# Side-chain replacements in an antibody Fv modelled against a Rho-binding antiterminator

The starting design was a 223-residue antibody Fv, with heavy (HC) and light (LC) variable domains, set against the Rho-binding antiterminator of an unclassified Glaciecola. All structures and binding effects described here came from computation rather than experiment.

Target sequence: MITCKAHDYLEIACMYRLRVRLYMLNGDLIEGLALDTTRTVDNQEAILLERDHDPIKIALIGIESMESITHNSYFSKVDISRV

Starting design: VH: QVQLQQPGTDLVKPGASVKLSCKASGYTFTNAPVHWVKQRPGQGLEWIGNIIPFINLVNQNEKFKNKATLTVDKSSSTAYMHLSSLTSEDSAVYYCAIVDDDNSYWGQGTTLTVSS VL: DIVMTQSQKFMSTSVGDRVSVTCKASQNVNKHVAWYQQKPGQSPKALIYSASNRFSGVPDRFTGSGSGTDFTLTISDVQSEDLTEYFCEQHSVFPYTFGGGTKLEIK

Folding the sequences together gives this model.
């Protein structure tokens, strides 16, 4: 389940083009430039990241937490999915 | 020049409520979070929470969820912290602060005294 | 909550010395640590963000270092105005938490 607060931070990351590190529920780490909030082809809420000039959609339900690599005043690390 | 203006003192009775203010001047009230910090005499600093003015997004220390309510009035560039059900444990200096890029602005603090 | 521990409450030093104030986090906070200075009767002044970056206007004699759980604020060529209190703070995860403080005193 994705909280309203988590959605707000995802929007902040995209609005300010923050580089983020996503801690995935499966243990993977995914880093990239936050571009937009979007949906996958199967209609799951997602964030669009740019990785090495190659955008990728990451479903929000798969993300445990998001950490900002880019220094900013809003957050350092926030939870995305309740486990 | 950026300044955060806080009243110097406030004296209240136990069980009452108080609304502390933090007025920004020389600073366009932006998306930058406004933080509130408590310091009891001779003690360290305790983060109460923050609020992002543009979207009213509040992050609050769970310890204070039934004590403090954070709000902003963007038209007056003023942040507020409402403290309820006051006890002697709430007697402290309360700071507001804004961190924006590589700058940090702190109010001078409001000394709250809850007298029995 | 993440506990930030400053094991020394007081440290003695002299003007011109080099002194290091340490801070330990109870869990990994990466580089999300700030350092503050507070003089008696004044509000805190931010010195360091992201473990090692100076805030604007902070003299270069203040340097921060560390990552993970162990962090250090080093003051080279200590000045008389530096003989005051220093706090570390983590801003990795909410709630943000401060160390208990370290007071630098004249030897």
């Amino acid at each position: 389940m994705i909280t309203c607060k988590a959605h707000d931070y995802l929007e902040i990351a995209c609005m300010y083009r923050l580089r983020v590190r996503l801690y995935m529920l499966n243990g993977d780490l995914i880093e990239g430039l936050a571009l937009d909030t979007t949906r996958t082809v199967d209609n799951q809420e997602a964030i669009l990241l740019e990785r090495d000039h190659d955008p990728i959609k990451i479903a929000l339900i798969g993300i445990e937490s998001m950490e900002s690599i880019t220094h900013n005043s809003y957050f350092s690390k926030v939870d995305i999915s309740r486990v | 020049q950026v300044q955060l203006q806080q009243p110097g003192t406030d004296l209240v009775k136990p069980g009452a409520s108080v609304k502390l203010s933090c007025k920004a001047s020389g600073y366009t009230f932006t998306n930058a979070p406004v933080h509130w910090v408590k310091q009891r005499p001779g003690q360290g600093l305790e983060w109460i929470g923050n609020i992002i003015p543009f979207i009213n997004l509040v992050n609050q220390n769970e310890k204070f969820k039934n004590k403090a309510t954070l709000t902003v009035d963007k038209s007056s560039s003023t942040a507020y912290m409402h403290l309820s059900s006051l006890t002697s444990e709430d007697s402290a200096v309360y700071y507001c602060a804004i961190v924006d890029d590589d700058n940090s602005y702190w109010g001078q603090g409001t000394t709250l005294t809850v007298s029995s | 909550d993440i506990v930030m521990t400053q094991s020394q409450k007081f440290m003695s030093t002299s003007v011109g010395d080099r002194v290091s104030v340490t801070c330990k986090a109870s869990q990994n906070v990466n580089k999300h640590v700030a350092w503050y200075q507070q003089k008696p009767g004044q509000s805190p002044k931010a010195l360091i963000y992201s473990a090692s970056n100076r805030f604007s206007g902070v003299p270069d004699r203040f340097t921060g270092s560390g990552s993970g759980t162990d962090f250090t604020l080093t003051i080279s060529d200590v000045q008389s105005e530096d003989l005051t209190e220093y706090f570390c703070e983590q801003h990795s995860v909410f709630p943000y938490t401060f160390g208990g403080g370290t007071k630098l005193e004249i030897k």

Numbering runs sequentially along each chain, with no antibody scheme applied, and residues without an HC or LC prefix belong to the target.

HC CDR-H2 lay against helical residues K5, D8 and Y9, while CDR-H1 reached Y16 and the loop residues S73 and Y74. CDR-H3, CDR-L2 and an LC framework tyrosine met H71 in the same loop. CDR-L1 hydrogen-bonded to E67 and S76, and CDR-L3 ran alongside S76 and K77. Each round was built on the best design so far and compared with it.

## 1. LC S92L

LC S92, in CDR-L3, formed a backbone-to-backbone hydrogen bond with the strand residue K77. The predicted effect of leucine was positive, and it was carried forward. LC L92 kept the bond and also packed against K77, probably because its longer nonpolar side chain could cover the aliphatic part of the lysine.

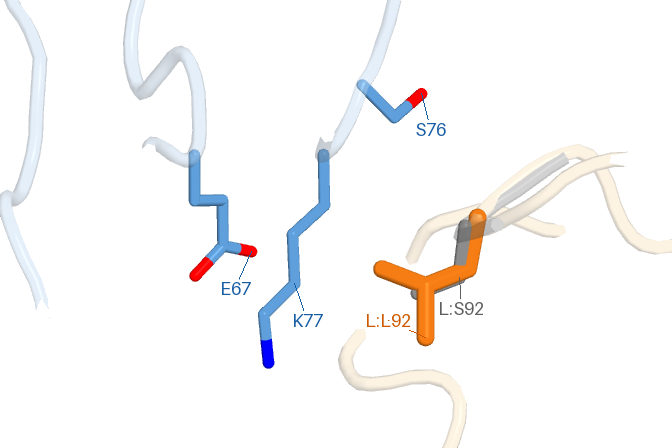
LC S92L is shown near E67, S76 and K77, with the old side chain gray, the new one orange and target residues blue. Throughout, dashed lines are the polar contacts of just the one model drawn; only those that persist from model to model count as bonds in the text.

## 2. HC I55K

HC I55, in CDR-H2, rested against D8. The lysine variant was predicted to bind more tightly and became the best design so far. HC K55 still packed on D8 and formed salt bridges with D8 and E11, while HC I52 gained contact with Y9 and HC F54 with Y74. A positive charge plausibly suited this acidic helix face better than a hydrocarbon did.

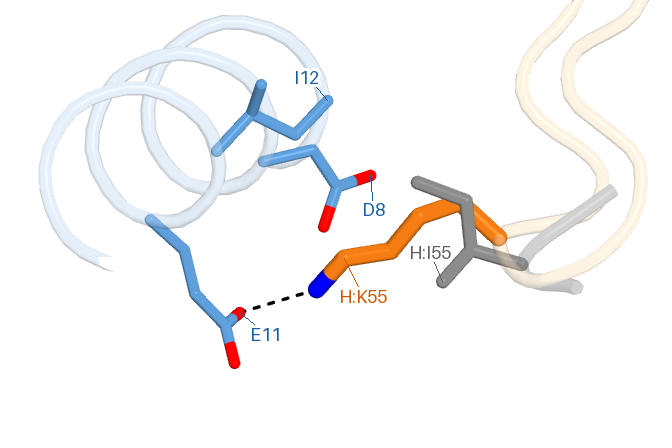
HC I55K is shown with D8, E11 and I12.

## 3. HC L57A

HC L57, also in CDR-H2, lay across K5, D8 and Y9. With alanine, the modelled interface deteriorated sharply, and leucine was retained. The variant could not be placed reliably on the target. A methyl group was presumably too small to fill the space against this helix.

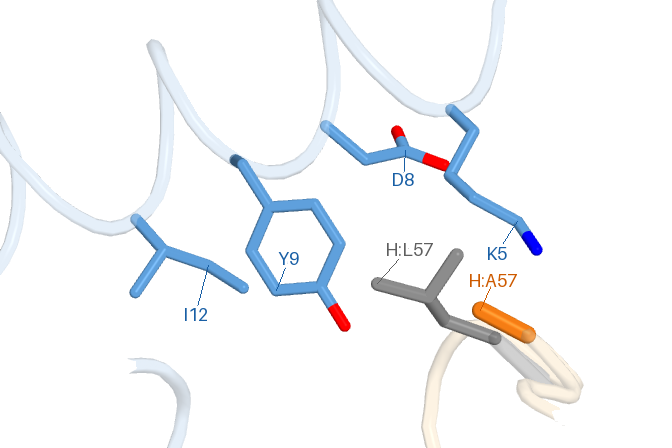
HC L57A, overlaid on the earlier design's pose, is shown with K5, D8, Y9 and I12.

## 4. HC D101N

HC D101, in CDR-H3, made a backbone hydrogen bond to H71. Asparagine was superior by the score and was adopted. HC N101 only grazed H71 in this model, although the bond reappeared in later ones, so the contacts did not explain the gain. Removing a negative charge while keeping the residue's size may have helped.

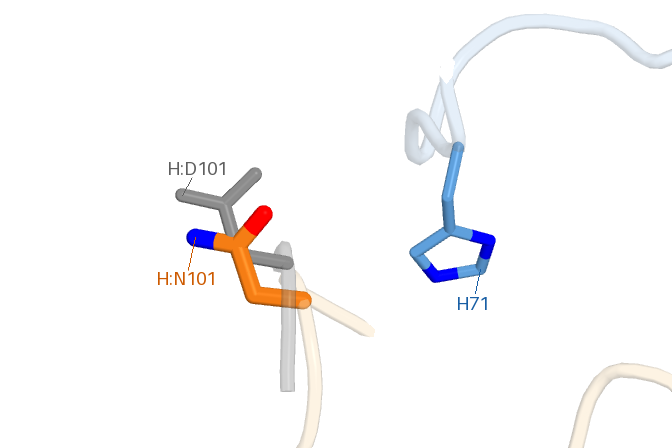
HC D101N is shown beside H71.

## 5. HC F54V/K55H/L57K

These replacements all fell in CDR-H2. HC F54 had packed on M15 and Y74, HC K55 had paired with D8 and E11 and touched I12, and HC L57 had covered K5, D8 and Y9. The predicted effect was strongly negative, and the set was discarded. No dependable binding geometry emerged. Losing the ring, weakening the charge at HC 55 and putting a lysine near K5 could each have contributed.

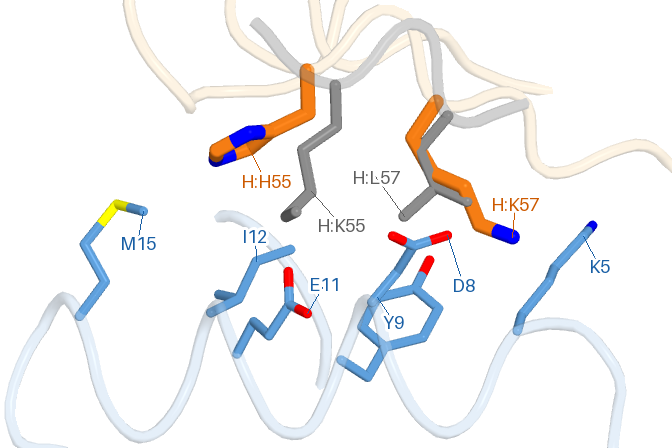
HC L57K and HC K55H, overlaid on the earlier design's pose, are shown with K5, D8, Y9, E11, I12 and M15.

## 6. HC L57I/D100Q and LC L92N

HC L57 sat on K5, D8 and Y9, HC D100 in CDR-H3 brushed S73, and LC L92 both packed and hydrogen-bonded with K77. The variant was far inferior by the score and was dropped. Its position on the target was uncertain. Isoleucine branches closer to the backbone than leucine, and asparagine offers less nonpolar surface, but the loss could not be assigned to any one replacement.

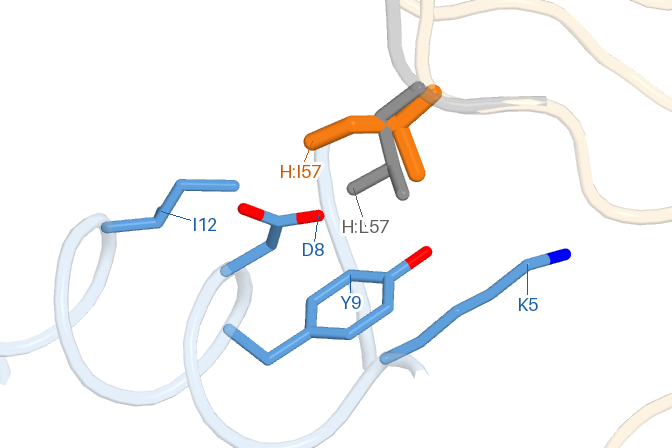
HC L57I is shown with K5, D8, Y9 and I12.

## 7. HC F29L

HC F29, in CDR-H1, had no persistent contact with the target. Leucine left predicted binding essentially unchanged, and phenylalanine stayed. HC L29 likewise remained out of contact, consistent with a position that supports the loop without forming part of the binding surface.

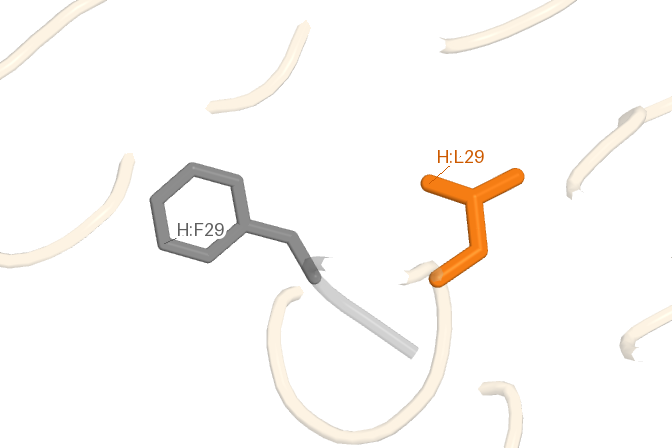
HC F29L is shown with no target residue near enough to be drawn.

## 8. LC F94M

LC F94, in CDR-L3, made only light contact with Y9, Y74 and V78 at this stage. The predicted effect of methionine was neutral, and it was not kept. LC M94 skimmed Y9 and Y74. Such loose contact probably made little distinction between an aromatic ring and a flexible nonpolar chain.

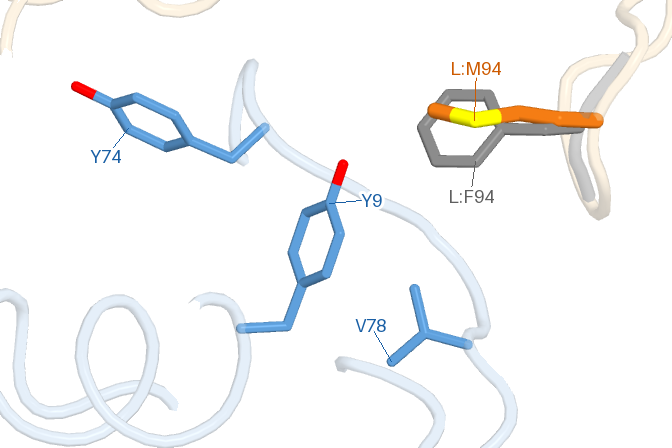
LC F94M is shown with Y9, Y74 and V78.

## 9. HC F54I

The ring of HC F54 packed against M15 and Y74. The isoleucine variant was predicted to bind more weakly and was set aside. HC I54 held no lasting contact with the target, suggesting that hydrophobicity alone was insufficient and that the reach of the ring mattered.

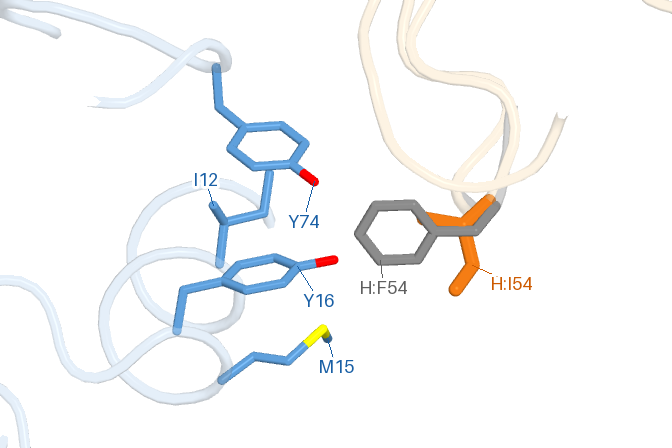
HC F54I is shown with I12, M15, Y16 and Y74.

## 10. HC V58K/N59Q and LC H91Y

In CDR-H2, HC V58 made a backbone hydrogen bond to K5 and HC N59 a hydrogen bond to Y9. LC H91, in CDR-L3, made a backbone hydrogen bond to S76. The modelled interface improved, and all the replacements were carried forward. Each new residue preserved its predecessor's bond, while HC F54 lost its packing on Y74. These contacts did not account for the gain, and no single replacement could be credited.

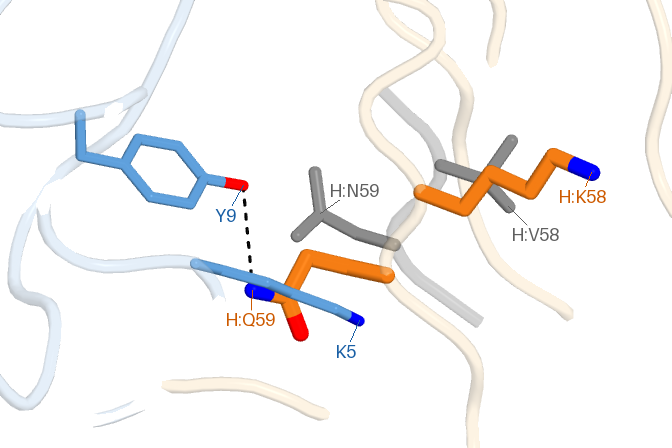
HC N59Q and HC V58K are shown with K5 and Y9.

## 11. HC I52D/Q59L and LC S50R

HC I52 packed on Y74, HC Q59 hydrogen-bonded to Y9, and LC S50 in CDR-L2 lay at the edge of H71. Predicted binding was much weaker, so the best design so far stood. The model found no trustworthy arrangement of the complex. A carboxylate against an aromatic ring, a lost hydrogen-bonding group and a bulky cation near H71 were all possible causes.

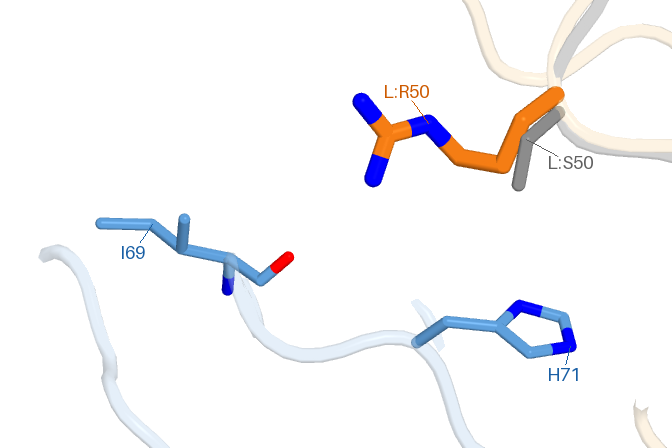
LC S50R, overlaid on the earlier design's pose, is shown with I69 and H71.

## 12. LC Y91V

LC Y91 was linked to S76 by a backbone hydrogen bond. Valine was about equal by the score, and tyrosine remained. LC V91 made the same bond, as histidine had earlier, which suggested that the main chain did most of the work here and that a ring was dispensable.

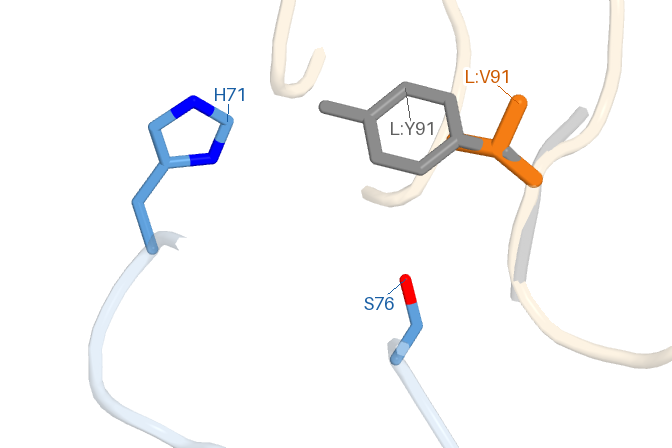
LC Y91V is shown with H71 and S76.

## 13. LC V93I

LC V93, in CDR-L3, rested against K77. Isoleucine made no appreciable difference to predicted binding and was not adopted. LC I93 packed on the same lysine, so its extra carbon apparently found little more surface to cover.

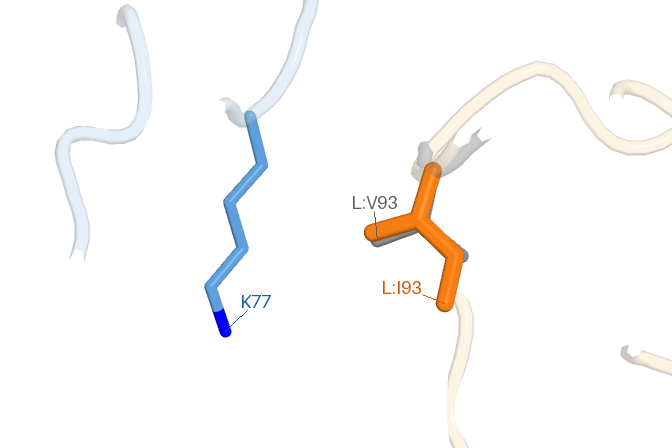
LC V93I is shown beside K77.

## 14. HC K55Y/L57N and LC Y91Q

HC K55 formed salt bridges with D8 and E11, HC L57 packed on K5, D8 and Y9, and LC Y91 made a backbone bond to S76. The modelled interface deteriorated greatly, and none of the replacements was kept. The Fv had no well-defined placement. Loss of both charge and nonpolar packing in CDR-H2 seemed the likelier cause, since LC 91 had tolerated other side chains, though the effects were not separated.

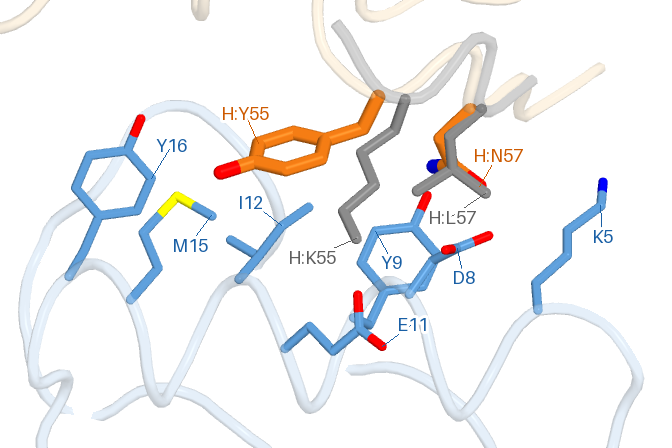
HC K55Y and HC L57N, overlaid on the earlier design's pose, are shown with K5, D8, Y9, E11, I12, M15 and Y16.

## 15. HC A32P

HC A32, in CDR-H1, was in marginal contact with S73 and Y74. With proline, the modelled interface neither improved nor deteriorated noticeably, and alanine was retained. HC P32 only brushed S73. The loop seemed to accommodate the more rigid residue without benefiting from it.

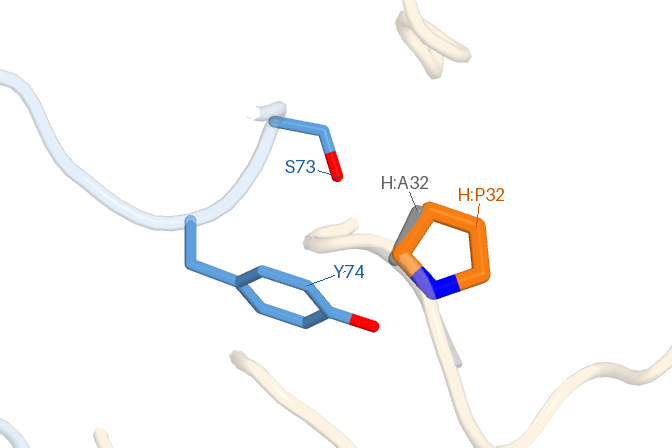
HC A32P is shown with S73 and Y74.

## 16. HC K55H

HC K55 packed on D8 and paired its charge with D8 and E11. Histidine, now tried alone, had a negative predicted effect, so lysine stayed. HC H55 packed on I12 and M15 instead and formed no salt bridge. Shorter and mostly uncharged at neutral pH, it apparently could not replace charge pairing with packing, in line with the earlier preference for lysine over isoleucine.

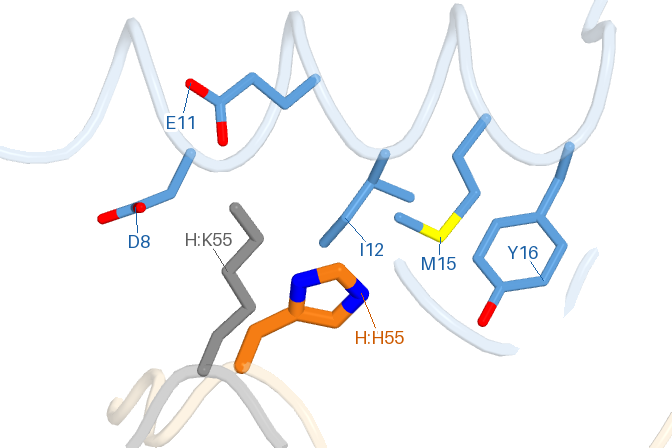
HC K55H is shown with D8, E11, I12, M15 and Y16.

## 17. HC L57F

HC L57 occupied the surface formed by K5, D8 and Y9. The phenylalanine variant was predicted to bind far more weakly and was rejected. HC F57 touched the same residues, and HC Q59 gained packing on K5, so the contacts alone did not explain the loss. Together with the alanine result, this suggested a site that required a close match in size and shape.

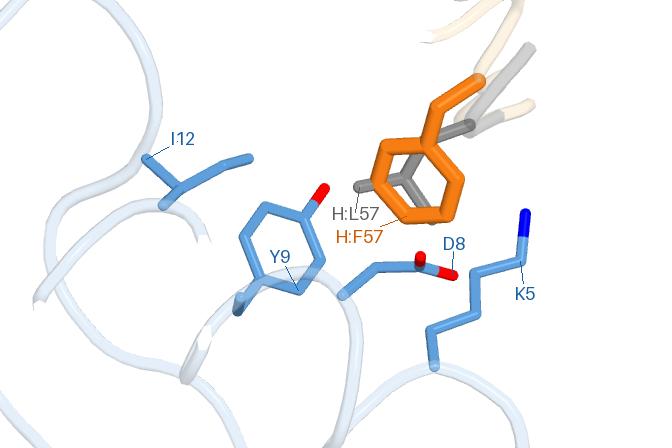
HC L57F is shown with K5, D8, Y9 and I12.

## 18. LC Y49R

The framework residue LC Y49 packed against H71. Arginine was inferior by the score, and tyrosine was kept. LC R49 still packed on H71, LC Y91 and HC N101 gained packing there, and HC N101 exchanged its backbone bond to H71 for a different hydrogen bond. The added contacts brought no net benefit, perhaps because a neutral aromatic ring suited the histidine better than a flexible cation.

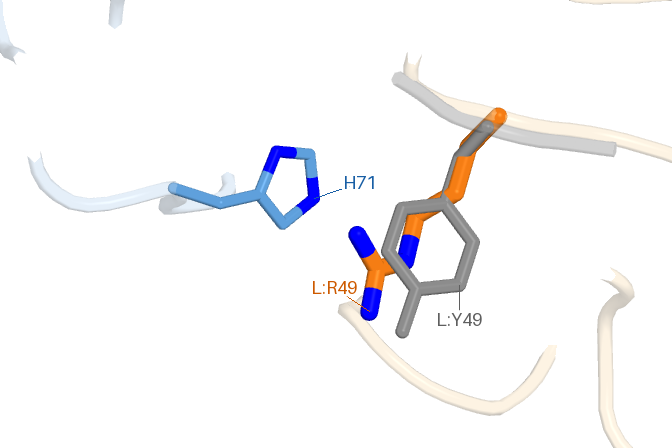
LC Y49R is shown beside H71.

## Final design and what the target favored

The best design overall was that of round 10, carrying HC I55K/V58K/N59Q/D101N and LC H91Y/S92L. It was far superior to the start by the score, and its interface was modelled with confidence.

Final design: VH: QVQLQQPGTDLVKPGASVKLSCKASGYTFTNAPVHWVKQRPGQGLEWIGNIIPFKNLKQQNEKFKNKATLTVDKSSSTAYMHLSSLTSEDSAVYYCAIVDNDNSYWGQGTTLTVSS VL: DIVMTQSQKFMSTSVGDRVSVTCKASQNVNKHVAWYQQKPGQSPKALIYSASNRFSGVPDRFTGSGSGTDFTLTISDVQSEDLTEYFCEQYLVFPYTFGGGTKLEIK

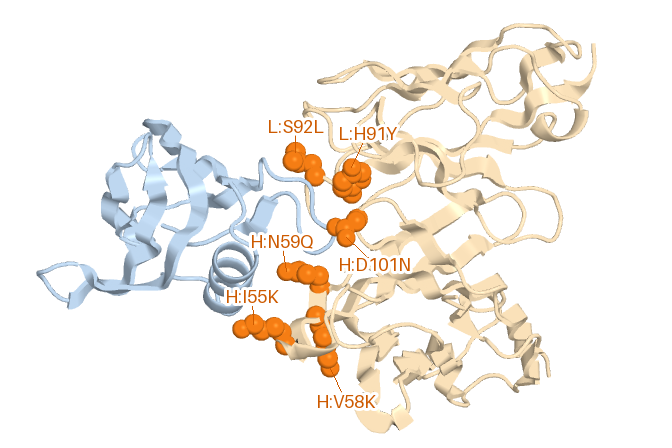
The whole final complex is shown with the target pale blue, the binder pale orange and side chains that differ from the start as orange spheres.

Along the target helix, the predictions favored an aromatic ring at HC 54 to reach M15, lysine at HC 55 to pair with D8 and E11, and leucine at HC 57 against K5, D8 and Y9. HC 57 appeared especially restrictive, as every variant that altered it fared far worse, although only alanine and phenylalanine were tried alone. HC K58 and HC Q59 added hydrogen bonds to K5 and Y9.

Around the target loop and strands, the predictions favored tyrosine at LC 49 and neutral asparagine at HC 101 beside H71, with nonpolar side chains at LC 92 and LC 93 along K77. HC P33 and HC I52 packed on Y74, and LC N30 and LC H32 supplied polar partners for E67, although none of these was varied alone. HC 29, HC 32, LC 91, LC 93 and LC 94 tolerated the single replacements tried.

The modelled results argued against shrinking or enlarging HC L57, removing the charge at HC 55 or the ring at HC 54, and placing arginine at LC 49.